The target was an Hpt domain protein from Planctomycetes bacterium K23_9.

Target sequence: MTVAASPKSESIIDIDQALTFTGGDPEMLLSVAELFSEEGPLQLQAIGQSIDDVDAAGIQRTAHQLKGSVVIFGADRTAKAALDVEMMARSGDLSEISNAWMALQSEMKKLFAELKELPDRLASSNEDQIK

Starting minibinder sequence: MSLRRLLARLFFNLVDYFSGSEMSEEEVEEIKELAKEVVEEGGEEELKEVVENAKAVVEVANQ

Computed backbone of the complex, before any changes:
């Protein structure tokens, strides 16, 4: 059996890390992923609303929350995008917030798409991954 | 609500809680109710595990 190396530069979800955070239980990871597919868009919407309101404290708070959520999936690119939004809000300098917001939305779209494929990846990975 | 769904919701709430998010009285009460249900449905060891996992996430997220 060949251990398939994930193309890290293209993959958003780090399955090994996500399994570690969910107790090594694929069904728990799928339940967490299902819930985030429902709640994550609401978290993203809350960031957008805070940006529209020019509410730096709100942006910081909501971006911080989203960052914690996406770390569960080992989604380092997405977490970095959320961190960029958070840090701009923390500094009070929102001059680049539109670009950071667009980048975060782009990464979240990719993460949501990978979450939809996660059941198939886990089924395939589970069959291939012995030991 | 299934045990895994309870655990998933508790897990997300605990990540928020341990990350230092400001939480309303309603949000804190939700955590308490979810923890109680997890113990009732899955036992104290399930609760201990999800708490430890949430702390591990926050440790990475805050690095």
């Amino acid at each position: 059996m060949t251990v398939a190396a994930s193309p890290k530069s293209e993959s958003i979800i780090d399955i090994d890390q996500a399994l570690t955070f969910t107790g090594g239980d694929p069904e728990m990871l799928l339940s967490v992923a299902e819930l985030f597919s429902e709640e994550g868009p609401l978290q993203l919407q809350a960031i957008g609303q805070s940006i529209d309101d020019v509410d730096a404290a709100g942006i910081q708070r909501t971006a911080h929350q989203l960052k914690g959520s996406v770390v569960i999936f080992g989604a380092d690119r997405t977490a970095k995008a959320a961190l960029d939004v958070e840090m701009m809000a923390r500094s009070g300098d929102l001059s680049e917030i539109s670009n950071a917001w667009m980048a975060l939305q782009s990464e979240m779209k990719k993460l949501f798409a990978e979450l939809k494929e996660l059941p198939d990846r886990l089924a395939s990975s589970n069959e291939d991954q012995i030991k | 609500m299934s045990l895994r769904r309870l655990l998933a919701r508790l897990f997300f709430n605990l990540v928020d809680y341990f990350s230092g998010s400001e939480m309303s009285e309603e949000e804190v009460e939700e955590i308490k109710e979810l923890a109680k249900e997890v113990v009732e449905e899955g036992g104290e060891e399930e609760l201990k595990e999800v708490v430890e996992n949430a702390k591990a996430v926050v440790e990475v997220a805050n690095q």

Binding was never measured; all structures and outcomes described here are computed predictions.

The first design changed binder Val60 to Ile in helix 3, where the valine lay against target Phe21 and Val71. It ranked about level with the starting sequence, which remained the current lead. Isoleucine touched the same residues, suggesting room for an extra methyl group but little use for it.

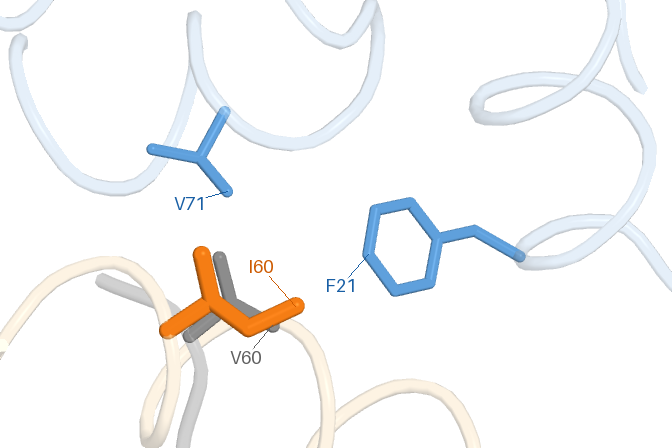
Val60 to Ile, with the old side chain in gray, the new one in orange, and target Phe21 and Val71 in blue. In every panel, a dashed line is a polar contact in that particular model; a bond that most other predictions lack is treated as absent in the text.

Two binder mutations came together next: Arg5 to Trp in helix 1 and Asn53 to Glu in helix 3. Arg5 had formed a salt bridge with target Glu38, and Asn53 had rested on target Phe21. The pair made a far poorer predicted binder, with no reliable placement on the target. Losing a favorable charge pair or putting a carboxylate beside an aromatic ring could each have been responsible.

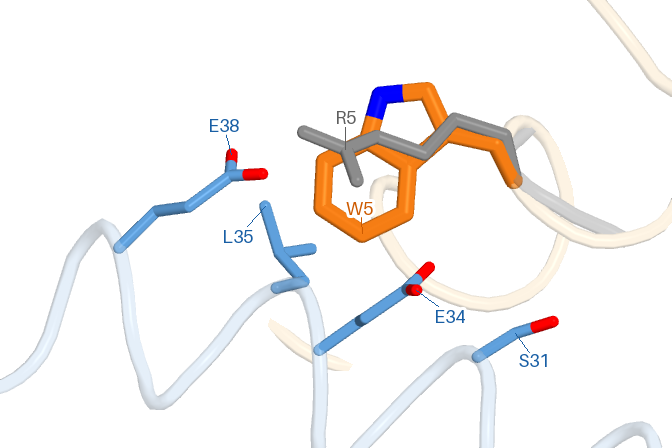
Arg5 to Trp, overlaid on the earlier pose, near target Ser31, Glu34, Leu35 and Glu38.

Ala8 to Asn altered a small helix 1 residue that sat against target Ser31 and Val32. This design ranked far lower than the current lead. Although asparagine hydrogen-bonded to Ser31, binder Leu7 lost touch with target Met28, and binder Phe11 with target Phe21. The larger, polar side chain probably disturbed the close fit of the helix.

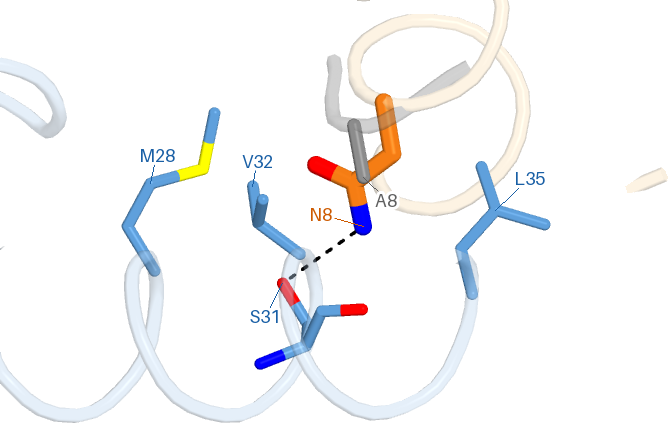
Ala8 to Asn among target Met28, Ser31, Val32 and Leu35.

Binder Ala8 to Met offered the same target residues, Ser31 and Val32, a long hydrophobic side chain. The result was a much poorer predicted binder. It had no dependable bound arrangement, which suggested that size mattered here even when the replacement was nonpolar.

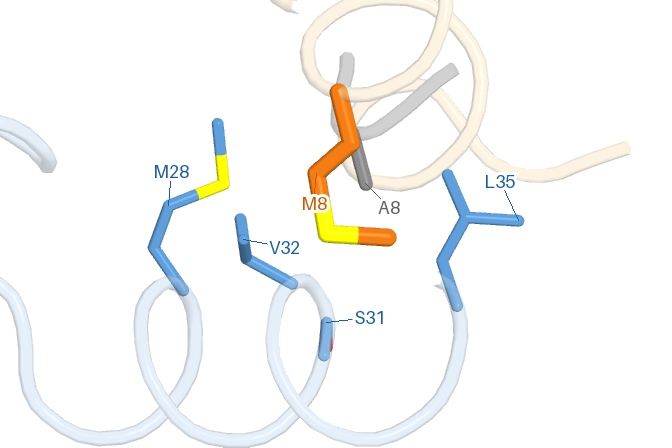
Ala8 to Met beside target Met28, Ser31, Val32 and Leu35.

Another design combined Ser21 to Asn, in a binder loop, with Val57 to Tyr in helix 3. The serine had only grazed target His64, whereas the valine nestled among target Phe21, Val71 and Ile72. The combination ranked far lower, and its docking was uncertain. A tyrosine ring may have overfilled that hydrophobic patch, though the loop mutation could not be excluded.

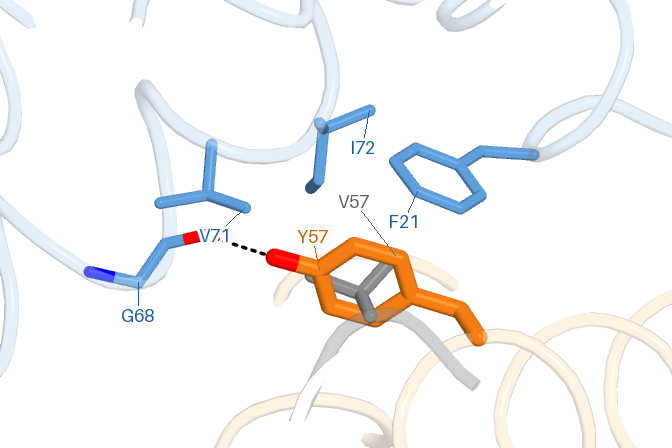
Val57 to Tyr with target Phe21, Gly68, Val71 and Ile72.

Binder Ala8 to Arg put a long, charged side chain where a methyl group had met target Ser31 and Val32. It was a far poorer predicted binder than the current lead, and no trustworthy complex emerged. Polar, hydrophobic and charged replacements had now fared alike, pointing to lack of space as the shared cause.

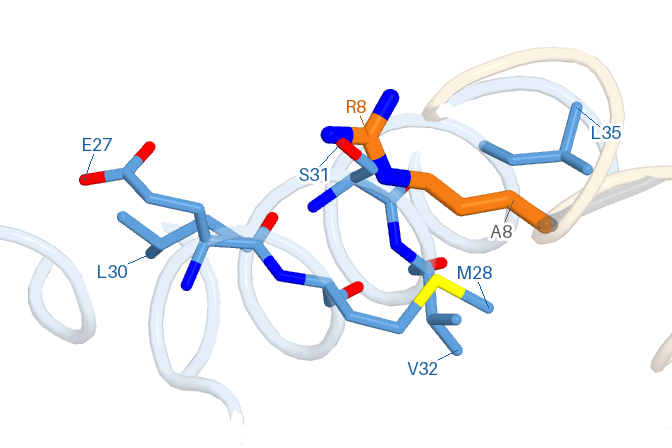
Ala8 to Arg, overlaid on the earlier pose, near target Glu27, Met28, Ser31, Val32 and Leu35.

Asn53 to Leu exchanged the binder amide lying on target Phe21 for a hydrocarbon of similar size. The design ranked much lower. The binder shifted, bringing Leu53 onto target Met28 and Val32 and breaking the salt bridge from binder Arg4 to target Asp25. Asparagine may have helped set an alignment that a hydrophobic side chain did not preserve.

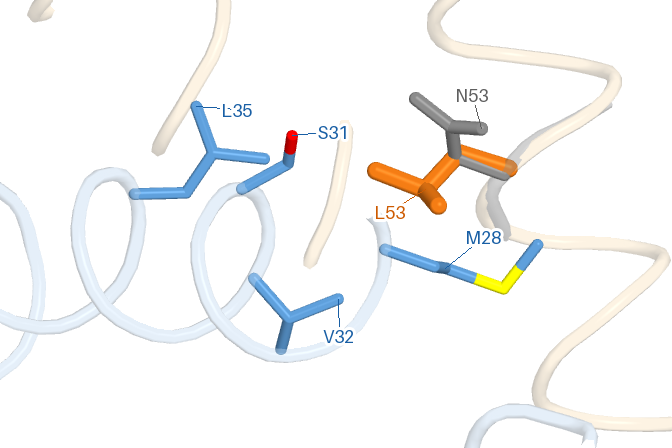
Asn53 to Leu, with the old binder overlaid on the new pose, near target Met28, Ser31, Val32 and Leu35.

Phe12 to Ser and Asp16 to Glu were made together in binder helix 1. The phenylalanine had spanned target Val32, Leu35, Phe36, Ser69 and Ile72, while the aspartate hydrogen-bonded to target Gln65. A poorer predicted binder resulted. Glu16 kept the hydrogen bond, but Ser12 scarcely reached Val32 and Leu35. Lost hydrophobic packing was the likelier cause, although neither mutation was tested alone.

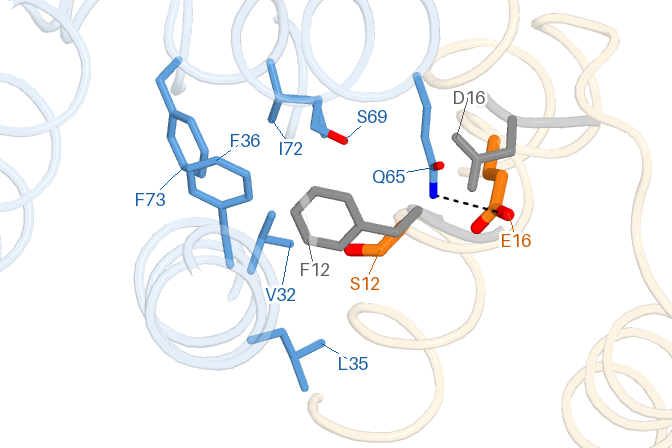
Phe12 to Ser and Asp16 to Glu, facing target Val32, Leu35, Phe36, Gln65, Ser69 and Ile72.

Glu49 to Gln removed the charge from a helix 3 residue that just brushed target Gly23. The ranking was essentially unchanged, and the mutation was not kept. Glutamine made no persistent contact with the target, as suited a position at the fringe of the interface.

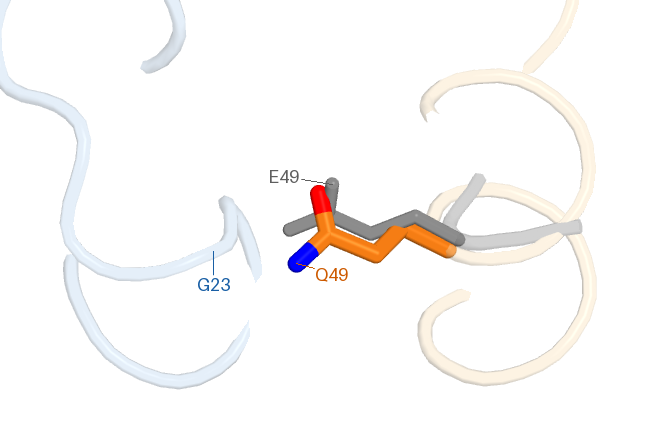
Glu49 to Gln near target Gly23.

Binder Val57 to Leu lengthened the side chain seated among target Phe21, Val71 and Ile72. It ranked lower than the current lead. Leucine retained those partners, but binder Phe11 came away from target Phe21 and Val32, and binder Asn53 also left Phe21. The longer side chain apparently fitted at its neighbors' expense.

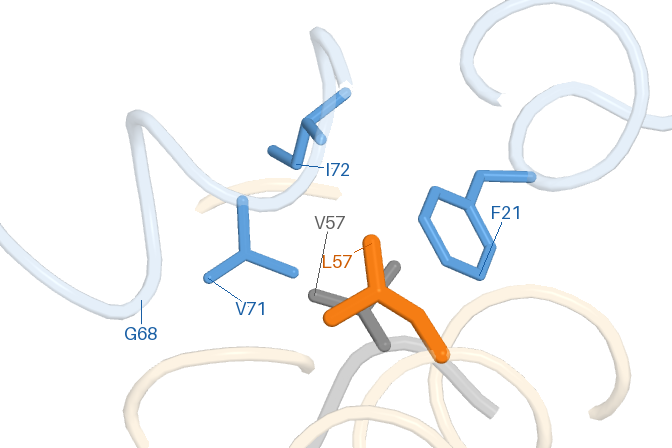
Val57 to Leu among target Phe21, Gly68, Val71 and Ile72.

Arg4 to Ala shortened a helix 1 residue that had formed a salt bridge with target Asp25 and leaned on target Glu27. This design was a better predicted binder and became the current lead. Ala4 gave up the salt bridge and lay against target Glu27 and Met28. Exposed charge pairs often contribute little, and a compact, helix-favoring residue may have let this end of the helix settle more comfortably.

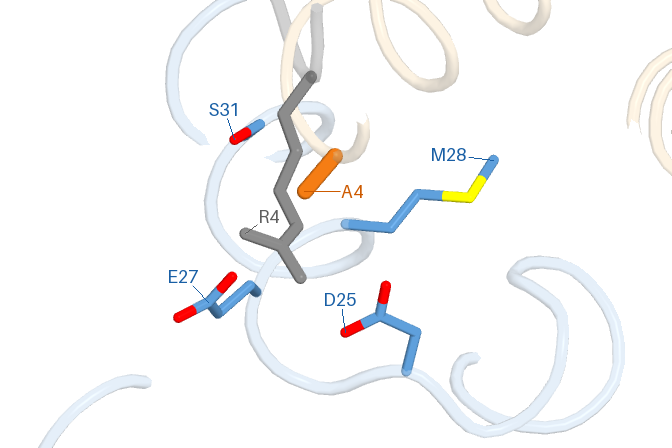
Arg4 to Ala beside target Asp25, Glu27, Met28 and Ser31.

With Ala4 carried forward, the next mutation was Ala61 to Leu near the end of binder helix 3. In the current lead, Ala61 touched target Val71 and its backbone hydrogen-bonded to target Lys67. The variant ranked far lower. Leucine spread over target Lys67, Gly68 and Val71, but that hydrogen bond vanished, as did one from binder Asn53 to the backbone of target Phe21. The added bulk probably nudged helix 3 out of position.

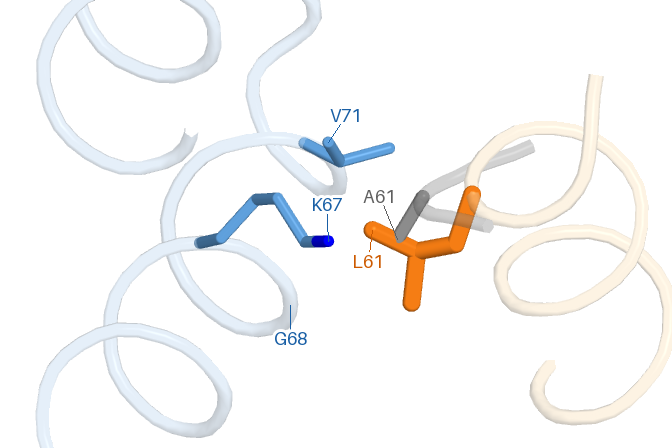
Ala61 to Leu with target Lys67, Gly68 and Val71.

Binder Val60 to Ala trimmed the side chain bridging target Phe21 and Val71. This was a much poorer predicted binder than the current lead. Alanine still met Phe21 but no longer reached Val71. Since isoleucine had been tolerated, the position seemed to need enough hydrophobic bulk to cover both.

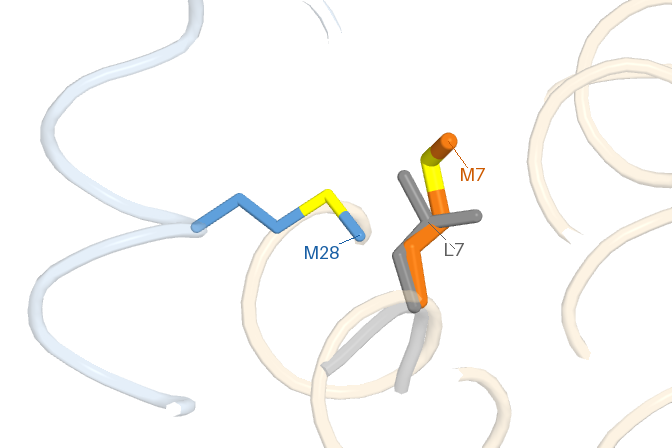
Val60 to Ala next to target Phe21 and Val71.

Ala61 to Pro returned to the binder residue that lay on target Val71 and hydrogen-bonded to target Lys67. The design ranked lower, with proline making no lasting target contact. Its ring restricts the backbone and removes the amide hydrogen used within a helix, so it may have distorted the end of helix 3.

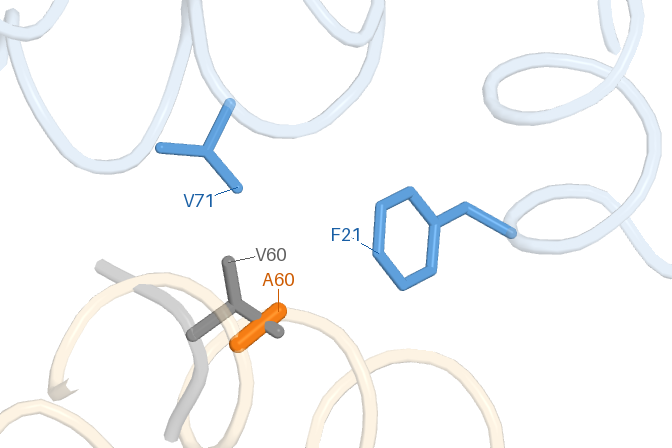
Ala61 to Pro, with the old binder overlaid on the new pose.

Leu7 to Met, also made on the Ala4 lead, changed a helix 1 residue resting on target Met28. It was neither a better nor a poorer predicted binder, and leucine stayed. Methionine kept the same contact, so either hydrophobic side chain seemed adequate.

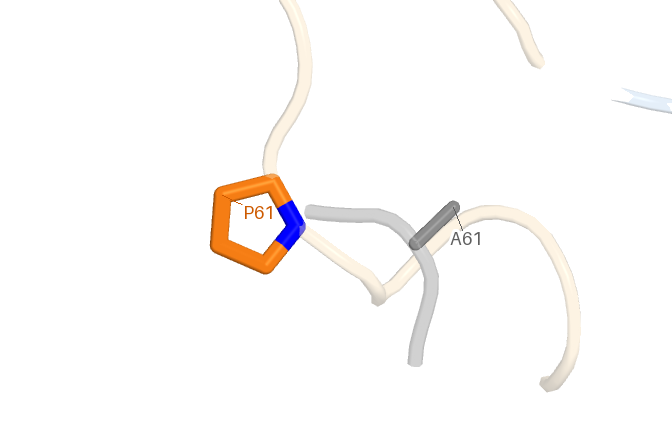
Leu7 to Met beside target Met28.

Binder Phe12 to Leu was paired with the loop mutation Ser21 to Ile. In the current lead, Phe12 contacted target Leu35, Phe36, Glu39 and Ile72, while Ser21 only skimmed target Gln65. The pair ranked higher, and both mutations were kept. Leu12 settled against target Val32 and Leu35, and Ile21 lay on Gln65. Leucine may have preserved the hydrophobic cover that serine lacked while isoleucine extended the interface, but neither could be credited separately.

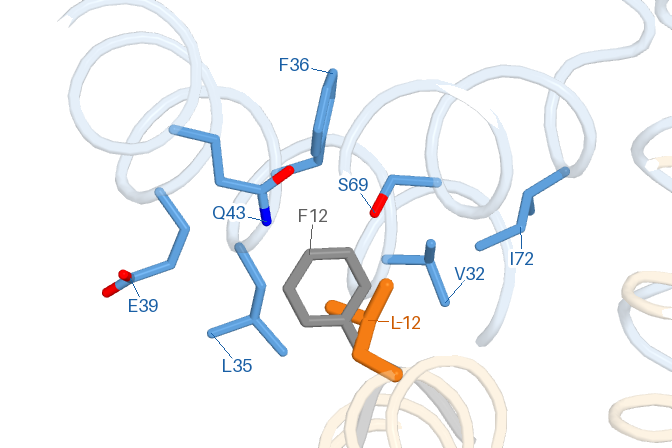
Phe12 to Leu among target Val32, Leu35, Phe36, Glu39 and Ile72.

The best design overall carried Arg4 to Ala, Phe12 to Leu and Ser21 to Ile, and was a far better predicted binder than the start, with a confidently modelled interface.

Final sequence: MSLARLLARLFLNLVDYFSGIEMSEEEVEEIKELAKEVVEEGGEEELKEVVENAKAVVEVANQ

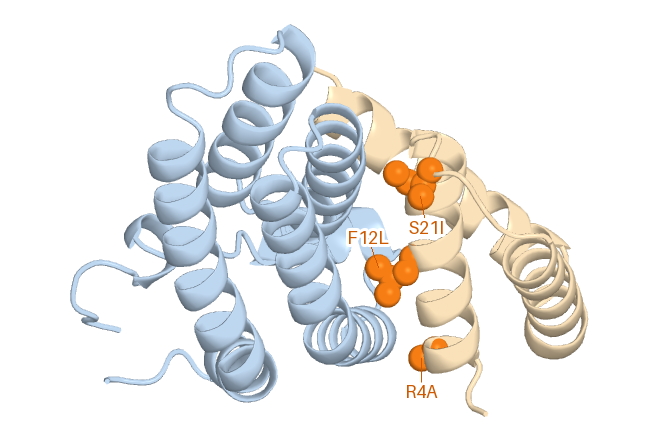
The final complex, with the target in pale blue, the binder in pale orange and the side chains changed from the start as orange spheres.

The predictions favored a closely fitted, largely hydrophobic face built from binder helices 1 and 3. Along target Glu27 to Leu35, helix 1 did best with alanine at positions 4 and 8, leucine or methionine at 7, and leucine at 12, tested only alongside Ile21. Binder Phe11 and Val15, never varied, added packing around target Ile72. The polar contacts included binder Arg5 with target Glu34, and binder Asp16 and Ser19 with target Gln65 and His64, respectively.

Over target Phe21, Val71 and Ile72, the predictions favored asparagine at binder position 53, valine at 57, valine or isoleucine at 60, and alanine at 61. They argued against enlarging positions 8, 57 or 61, shrinking 60, placing leucine at 53 or proline at 61, and, less certainly, making 12 small and polar.